Target, a DinB-like domain-containing protein from Propionibacteriales: MQAAWAETVASTPPSLLDAHVEDEWSLVETLRHLVLATDAWLRGGVLGVEQPFHELGLIFTGAGEMGFDMSIFRTDTPGFEEVVAVRAERQAMVTELLATATPELLAEERRNPWGGDDWKPTVGDCVRVILEEEWAHLRYVRRDLALLGEKSVAGS

Starting binder, a 78-residue minibinder: MANSEKSKKALEKIKKKLLKAIEKGEPTAELVREFRFMYFHMYGSESELARIVQEIMDKGVSNATEEELEELAKLLKE

The site combines an aromatic patch on the target (Trp25, His33, Trp41, Phe60, Trp114) with nearby Met66, acidic loops around Asp23 and Asp118, and a helix bearing Glu133, Arg139, Tyr140 and Arg143. The binder lays its second helix across the aromatic patch, while its first helix reaches the target's Met66 and Asp118 and its third meets the target's Arg139, Tyr140 and Arg143.

All structures and binding outcomes here are computed, and none is measured. Each step mutates the incumbent, the best binder so far, and is judged against it.

Step 1 puts aspartate in place of Phe37, leucine in place of Met42, tyrosine in place of Met57 and glutamine in place of Lys59. Phe37 sits among the target's His33, Phe60 and Trp114, Met57 rests on its Tyr140, and the other two make only glancing contact. Predicted affinity falls, and the starting design remains the incumbent. Asp37 loses the nonpolar contacts and lies near the target's Glu133, a plausible cost, though no single mutation can be blamed.

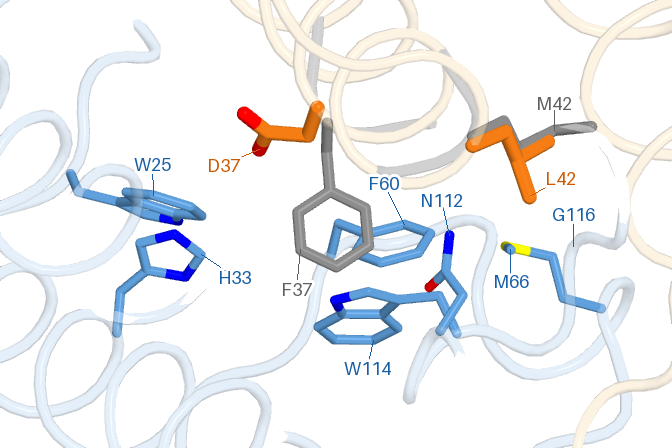
Aspartate in place of Phe37 and leucine in place of Met42, with old side chains in gray, new ones in orange, and target residues including His33, Phe60 and Trp114 in blue. Here and below, any dashes link polar atoms that lie close in one sampled model; some don't hold up in repeat predictions, and the text doesn't count them.

Step 2 tries glutamine in place of Met42, a second-helix residue that grazes the target's Asp118 and Trp119. The mutation is predicted to be harmless, but brings no gain and is not kept. Glutamine is just as loosely engaged, so there seems little to lose in this pose.

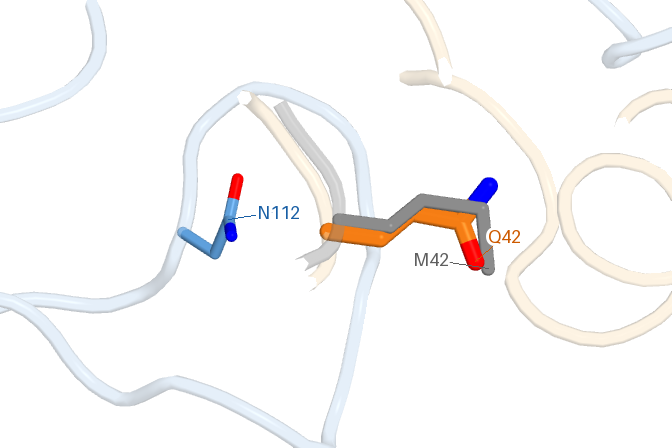
Glutamine in place of Met42, with the target's Asn112.

In step 3, glutamate goes in place of Gln54, which hydrogen-bonds from the third helix to the target's Tyr140. The modelled interface improves, and this design becomes the incumbent. Glu54 keeps that bond and adds a salt bridge to the target's Arg139, while the binder's Arg36 gains a hydrogen bond to the same tyrosine. Adding a complementary charge without changing reach probably explains the gain.

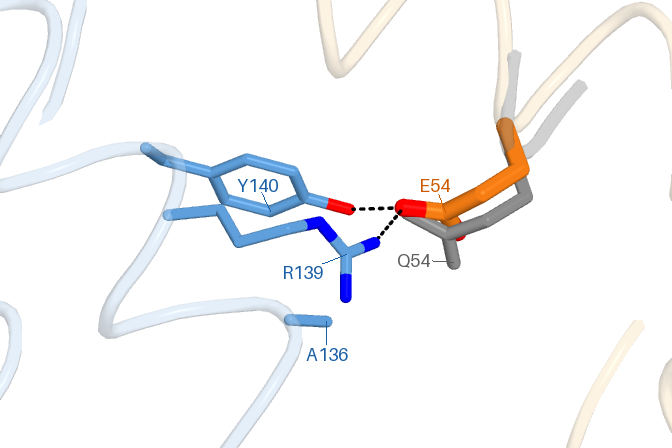
Glutamate in place of Gln54, with the target's Ala136, Arg139 and Tyr140.

Step 4 places tyrosine in place of Arg33, which lies against the target's Trp25 and hydrogen-bonds to the backbone of its Asp23. The change is computed to be unfavorable and is dropped. Tyrosine keeps the Trp25 contact and hydrogen-bonds to the target's His33, Glu133 and His137, but lets go of Asp23. A positive charge beside the acidic loop is apparently worth more than these new bonds.

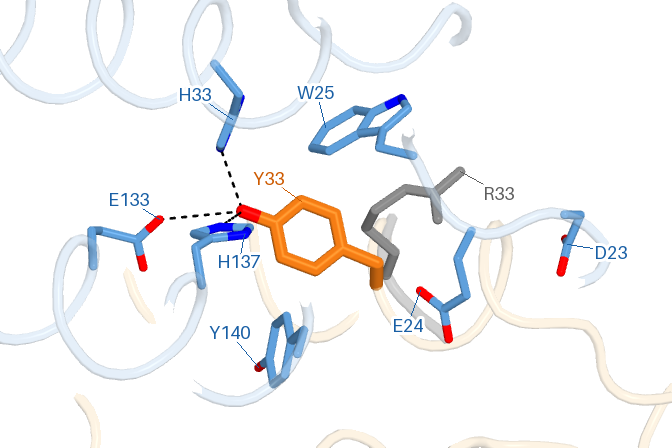
Tyrosine in place of Arg33, with the target's Asp23, Trp25, His33, Glu133 and His137.

Step 5 has aspartate in place of Asn3, whose backbone hydrogen-bonds to that of the target's Met66. Predicted affinity holds level, and the incumbent stays. Asp3 only brushes Met66, which suggests that this bond near the binder's terminus contributes little.

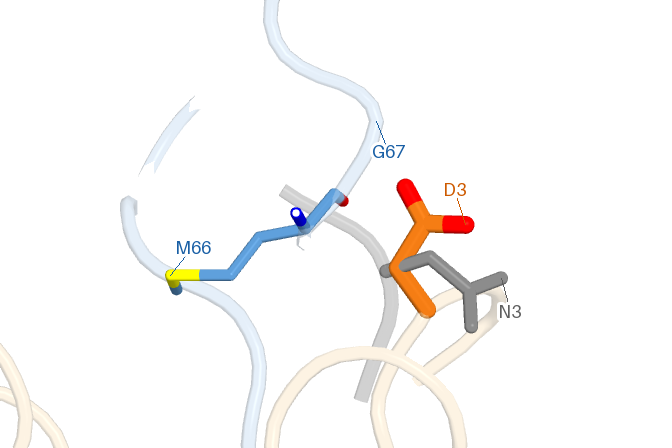
Aspartate in place of Asn3, with the target's Met66 and Gly67.

Step 6 reverses a charge on the third helix, with lysine in place of Glu55, a residue without a lasting target contact. This is predicted to be harmless and is not adopted. Lysine finds no partner either, which likely makes the charge here immaterial.

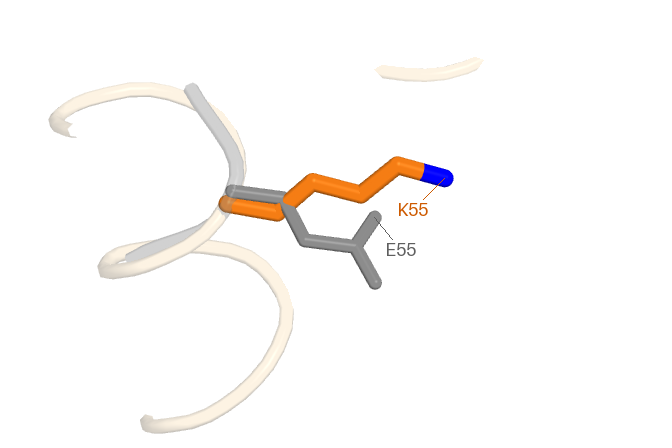
Lysine in place of Glu55, with no target residue near enough to draw.

Step 7 brings valine in place of Ala2, which touches the target's Phe68 and Trp114. The modelled interface is essentially unchanged, so alanine stays. Valine meets the same rings, and its extra bulk seems to add nothing.

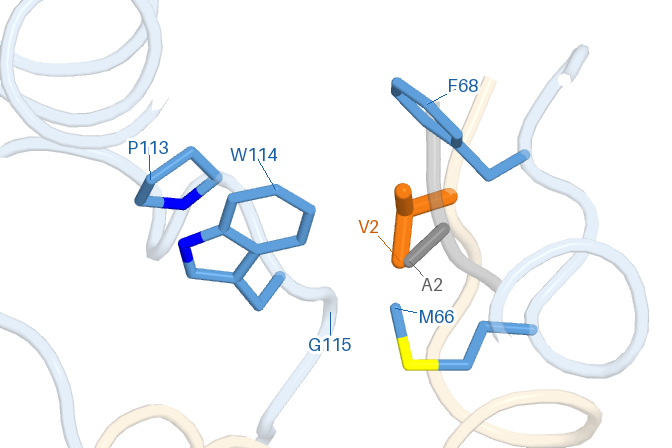
Valine in place of Ala2, with the target's Phe68, Pro113 and Trp114.

Step 8 sets aspartate in place of Gly60, in the loop after the third helix, just within reach of the target's Glu24 and Arg143. Predicted affinity falls sharply, and the mutation is discarded. The complex cannot be modelled with confidence, so there are no reliable contacts to read. The loop may need glycine's backbone freedom, and the target's Glu22 and Glu24 may repel an acid.

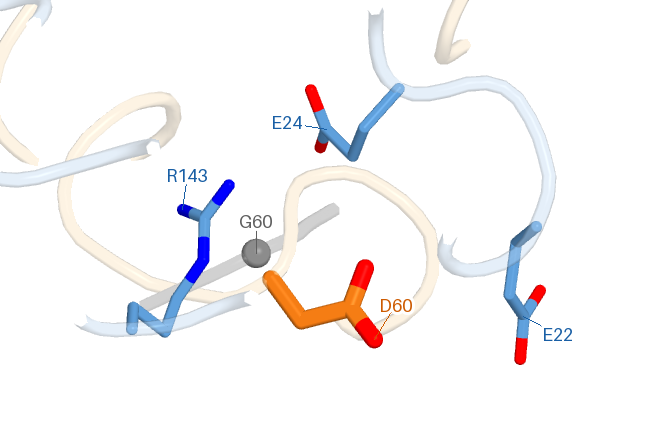
Aspartate in place of Gly60, with the target's Glu22, Glu24 and Arg143.

In step 9, lysine stands in place of Thr28, a loop residue that skims the target's Asp23. The computed effect is neutral, and the incumbent is unchanged. Lysine forms no salt bridge with Asp23, so merely being near the acidic loop appears insufficient.

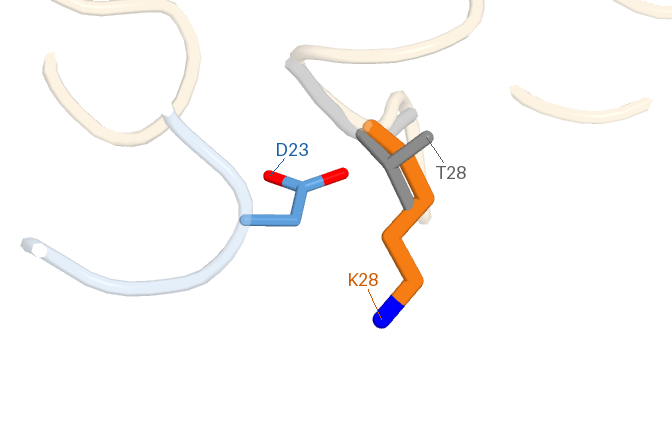
Lysine in place of Thr28, with the target's Asp23.

Step 10 combines leucine in place of Met1, arginine in place of Lys6, glutamine in place of Glu54 and lysine in place of Gly60. Met1 and Gly60 are at the fringe of the interface, Lys6 leans on the target's Met66, and Glu54 engages its Arg139 and Tyr140. The modelled interface deteriorates, and the set is rejected. Lys60 pairs with the target's Glu22, but Gln54 makes neither of glutamate's bonds, and the binder's Ala29 and Glu30 lose their backbone bonds to the target's Asp23. Undoing step 3 probably accounts for part of the decline.

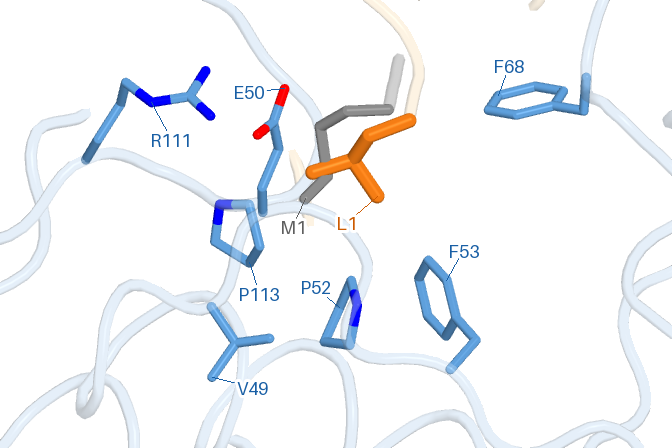
Leucine in place of Met1, with the target's Pro52, Phe53 and Pro113.

Step 11 uses tryptophan in place of Lys6, arginine in place of Ala29, aspartate in place of Glu54 and phenylalanine in place of Met57. The old residues touch, respectively, the target's Met66, its Asp23 and Glu24, its Arg139 and Tyr140, and its Tyr140 and Arg143. Together the mutations are predicted to be very harmful, and none is kept. Trp6 spreads over the target's Met66, Phe68 and Trp114, and Arg29 pairs with its Glu24 but approaches its Arg143. Backbone bonds at binder positions 29 and 57 disappear, and Asp54 seems too short to hold its partners. Any of these costs could matter.

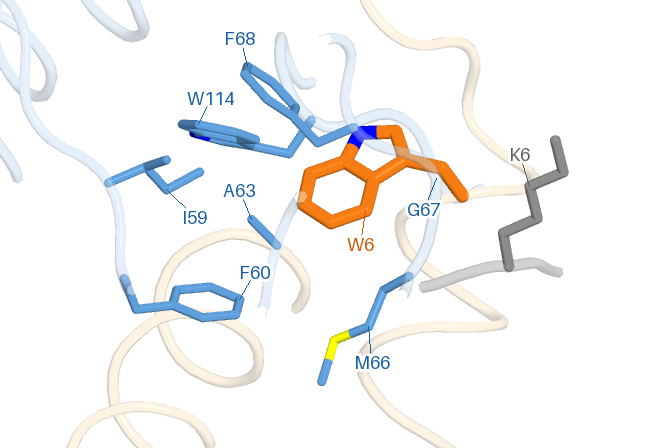
Tryptophan in place of Lys6, with the target's Met66, Phe68 and Trp114.

Step 12 introduces isoleucine in place of Met38, which nestles against the target's Phe60 and Met66. Predicted affinity is about the same, and methionine is retained. Isoleucine keeps those contacts, so either nonpolar shape seems to serve.

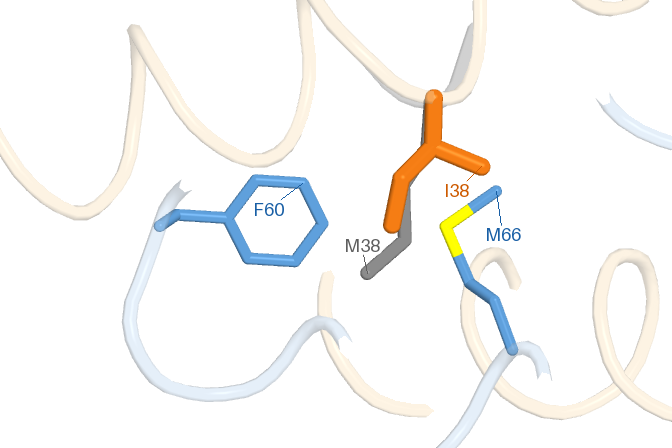
Isoleucine in place of Met38, with the target's Phe60 and Met66.

Step 13 puts isoleucine in place of Phe37, which contacts the target's His33, Ile59, Phe60, Met66 and Trp114. The modelled interface improves greatly, making this the new incumbent. Ile37 keeps His33, Phe60 and Trp114, and trades Ile59 and Met66 for the target's Trp25. The binder's Ala2 also gains a backbone bond to the target's Pro113. A smaller, branched side chain may seat the helix better while keeping the nonpolar character that aspartate lacked in step 1.

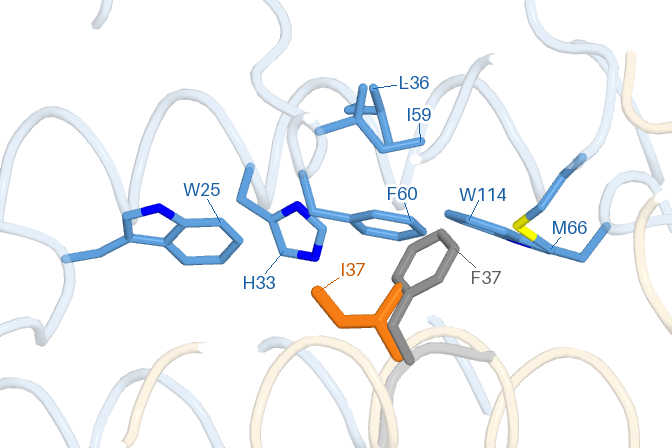
Isoleucine in place of Phe37, with the target's Trp25, His33, Phe60 and Trp114.

Step 14 returns to glutamine in place of Met42, which now rests on the target's Gly116. This time the mutation is computed to be unfavorable, and it is set aside. Gln42 makes only faint contacts, and the binder's Met1 and Ala2 come away from the target's Pro113. Methionine seems to have acquired a packing role since step 2, so a tolerated mutation need not stay tolerated as the design changes.

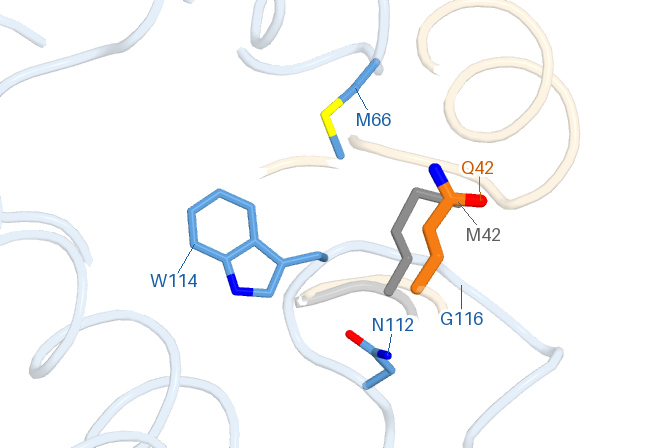
Glutamine in place of Met42, with the target's Asn112, Trp114 and Gly116.

Step 15 tries aspartate in place of Ala29, which begins the second helix, touches the target's Asp23 and Glu24, and makes a backbone hydrogen bond to the former. Predicted affinity falls steeply, so alanine remains. Asp29 loses the bond and faces the target's Glu22, Asp23 and Glu24, making repulsion a likely cause. Arginine also lost that bond in step 11, so small size may matter too.

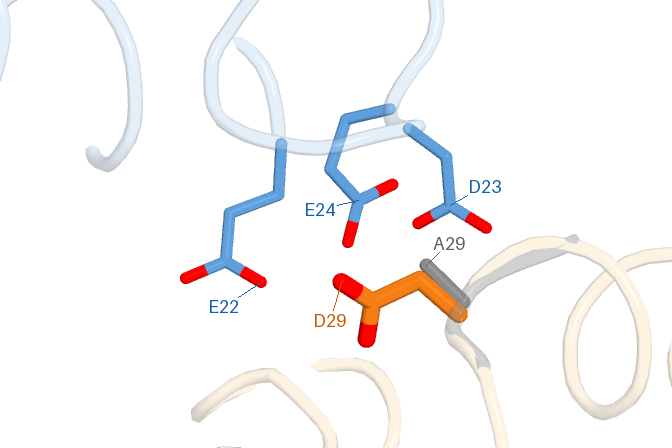
Aspartate in place of Ala29, with the target's Glu22, Asp23 and Glu24.

Step 16 joins arginine in place of Lys6, tyrosine in place of Arg36, isoleucine in place of Phe40 and aspartate in place of Ser45. Lys6 contacts the target's Met66, Arg36 bonds to its Glu133 and Tyr140, Phe40 grazes its Trp119, and Ser45 hydrogen-bonds to its Glu132. The combination is computed to be strongly unfavorable and is not carried forward. Tyr36 makes neither of arginine's bonds, and Asp45 pairs with the target's Arg128 but sits close to its Glu132. The lost bonds and the repulsion are both suspects, and this step cannot separate them.

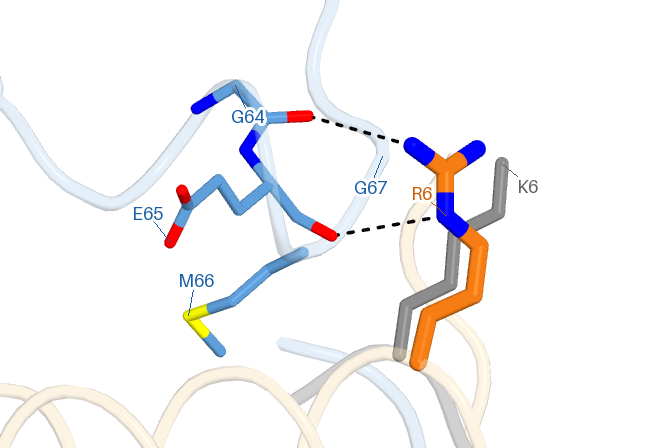
Arginine in place of Lys6, with the target's Gly64, Glu65 and Met66.

Step 17 has glutamate in place of Lys20, threonine in place of Glu34, isoleucine in place of Tyr43 and glutamine in place of Glu78. Glu34 lies on the target's Phe60 and Tyr43 on its Asp118, while the other two have no stable contact. The set is predicted to be helpful and becomes the incumbent. Thr34 and Ile43 keep the same partners, and the binder's Met42 gains contact with the target's Met66 and Trp114, although the binder's Lys8 and Ser45 lose their bonds to the target's Asp118 and Glu132. Closer nonpolar packing may be responsible, but the contacts do not single out a mutation.

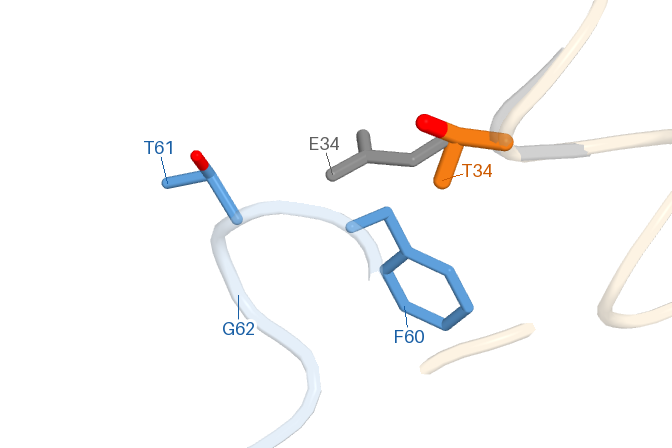
Threonine in place of Glu34, with the target's Phe60, Thr61 and Gly62.

Step 18 places threonine in place of Arg36, which forms a salt bridge with the target's Glu133 and both hydrogen-bonds to and lies against its Tyr140. The modelled interface deteriorates severely, and the incumbent stands. Threonine has no steady hold on the target, and the binder's Ala29 detaches from the acidic loop as well. Arginine's length and charge both appear important, in keeping with the tyrosine variant of step 16.

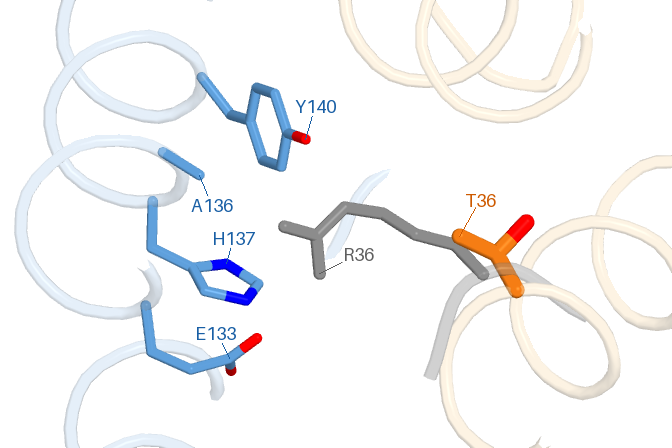
Threonine in place of Arg36, with the target's Glu133, His137 and Tyr140.

The best design is that of step 17, carrying Glu20, Thr34, Ile37, Ile43, Glu54 and Gln78. Its interface is modelled with confidence, and its predicted affinity is far above that of the start.

Final binder: MANSEKSKKALEKIKKKLLEAIEKGEPTAELVRTFRIMYFHMIGSESELARIVEEIMDKGVSNATEEELEELAKLLKQ

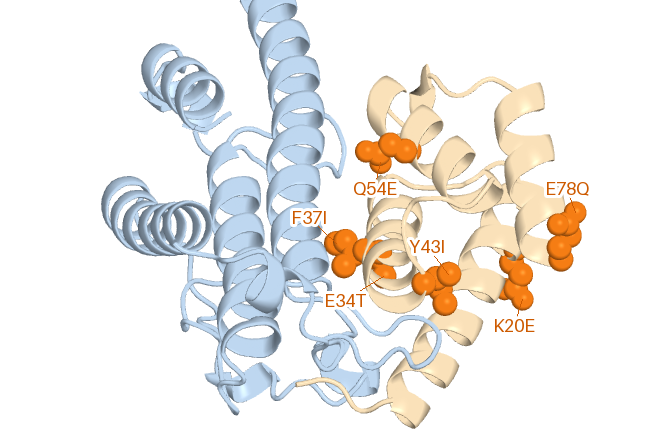
The whole final complex, with the target in pale blue, the binder in pale orange and the side chains that differ from the start as orange spheres.

The predictions favor a nonpolar center flanked by well-matched charges. Binder position 37 does best with isoleucine among the target's Trp25, His33, Phe60 and Trp114. Beside it, position 38 accepts methionine or isoleucine, and position 42 prefers methionine to glutamine once Ile37 is present. The binder's His41, which lies against the target's Trp41 and Trp114, was never varied. Around this center, the predictions favor Arg36 for the target's Glu133 and Tyr140, Arg33 for its acidic loop at Asp23, and Glu54 for its Arg139 and Tyr140.

They disfavor acids at binder positions 29 and 60, where alanine and glycine fare best, and replacing either Arg33 or Arg36. The mutations tried at binder positions 2, 3, 28 and 55 make little predicted difference, and new contacts do not reliably help when established ones are given up.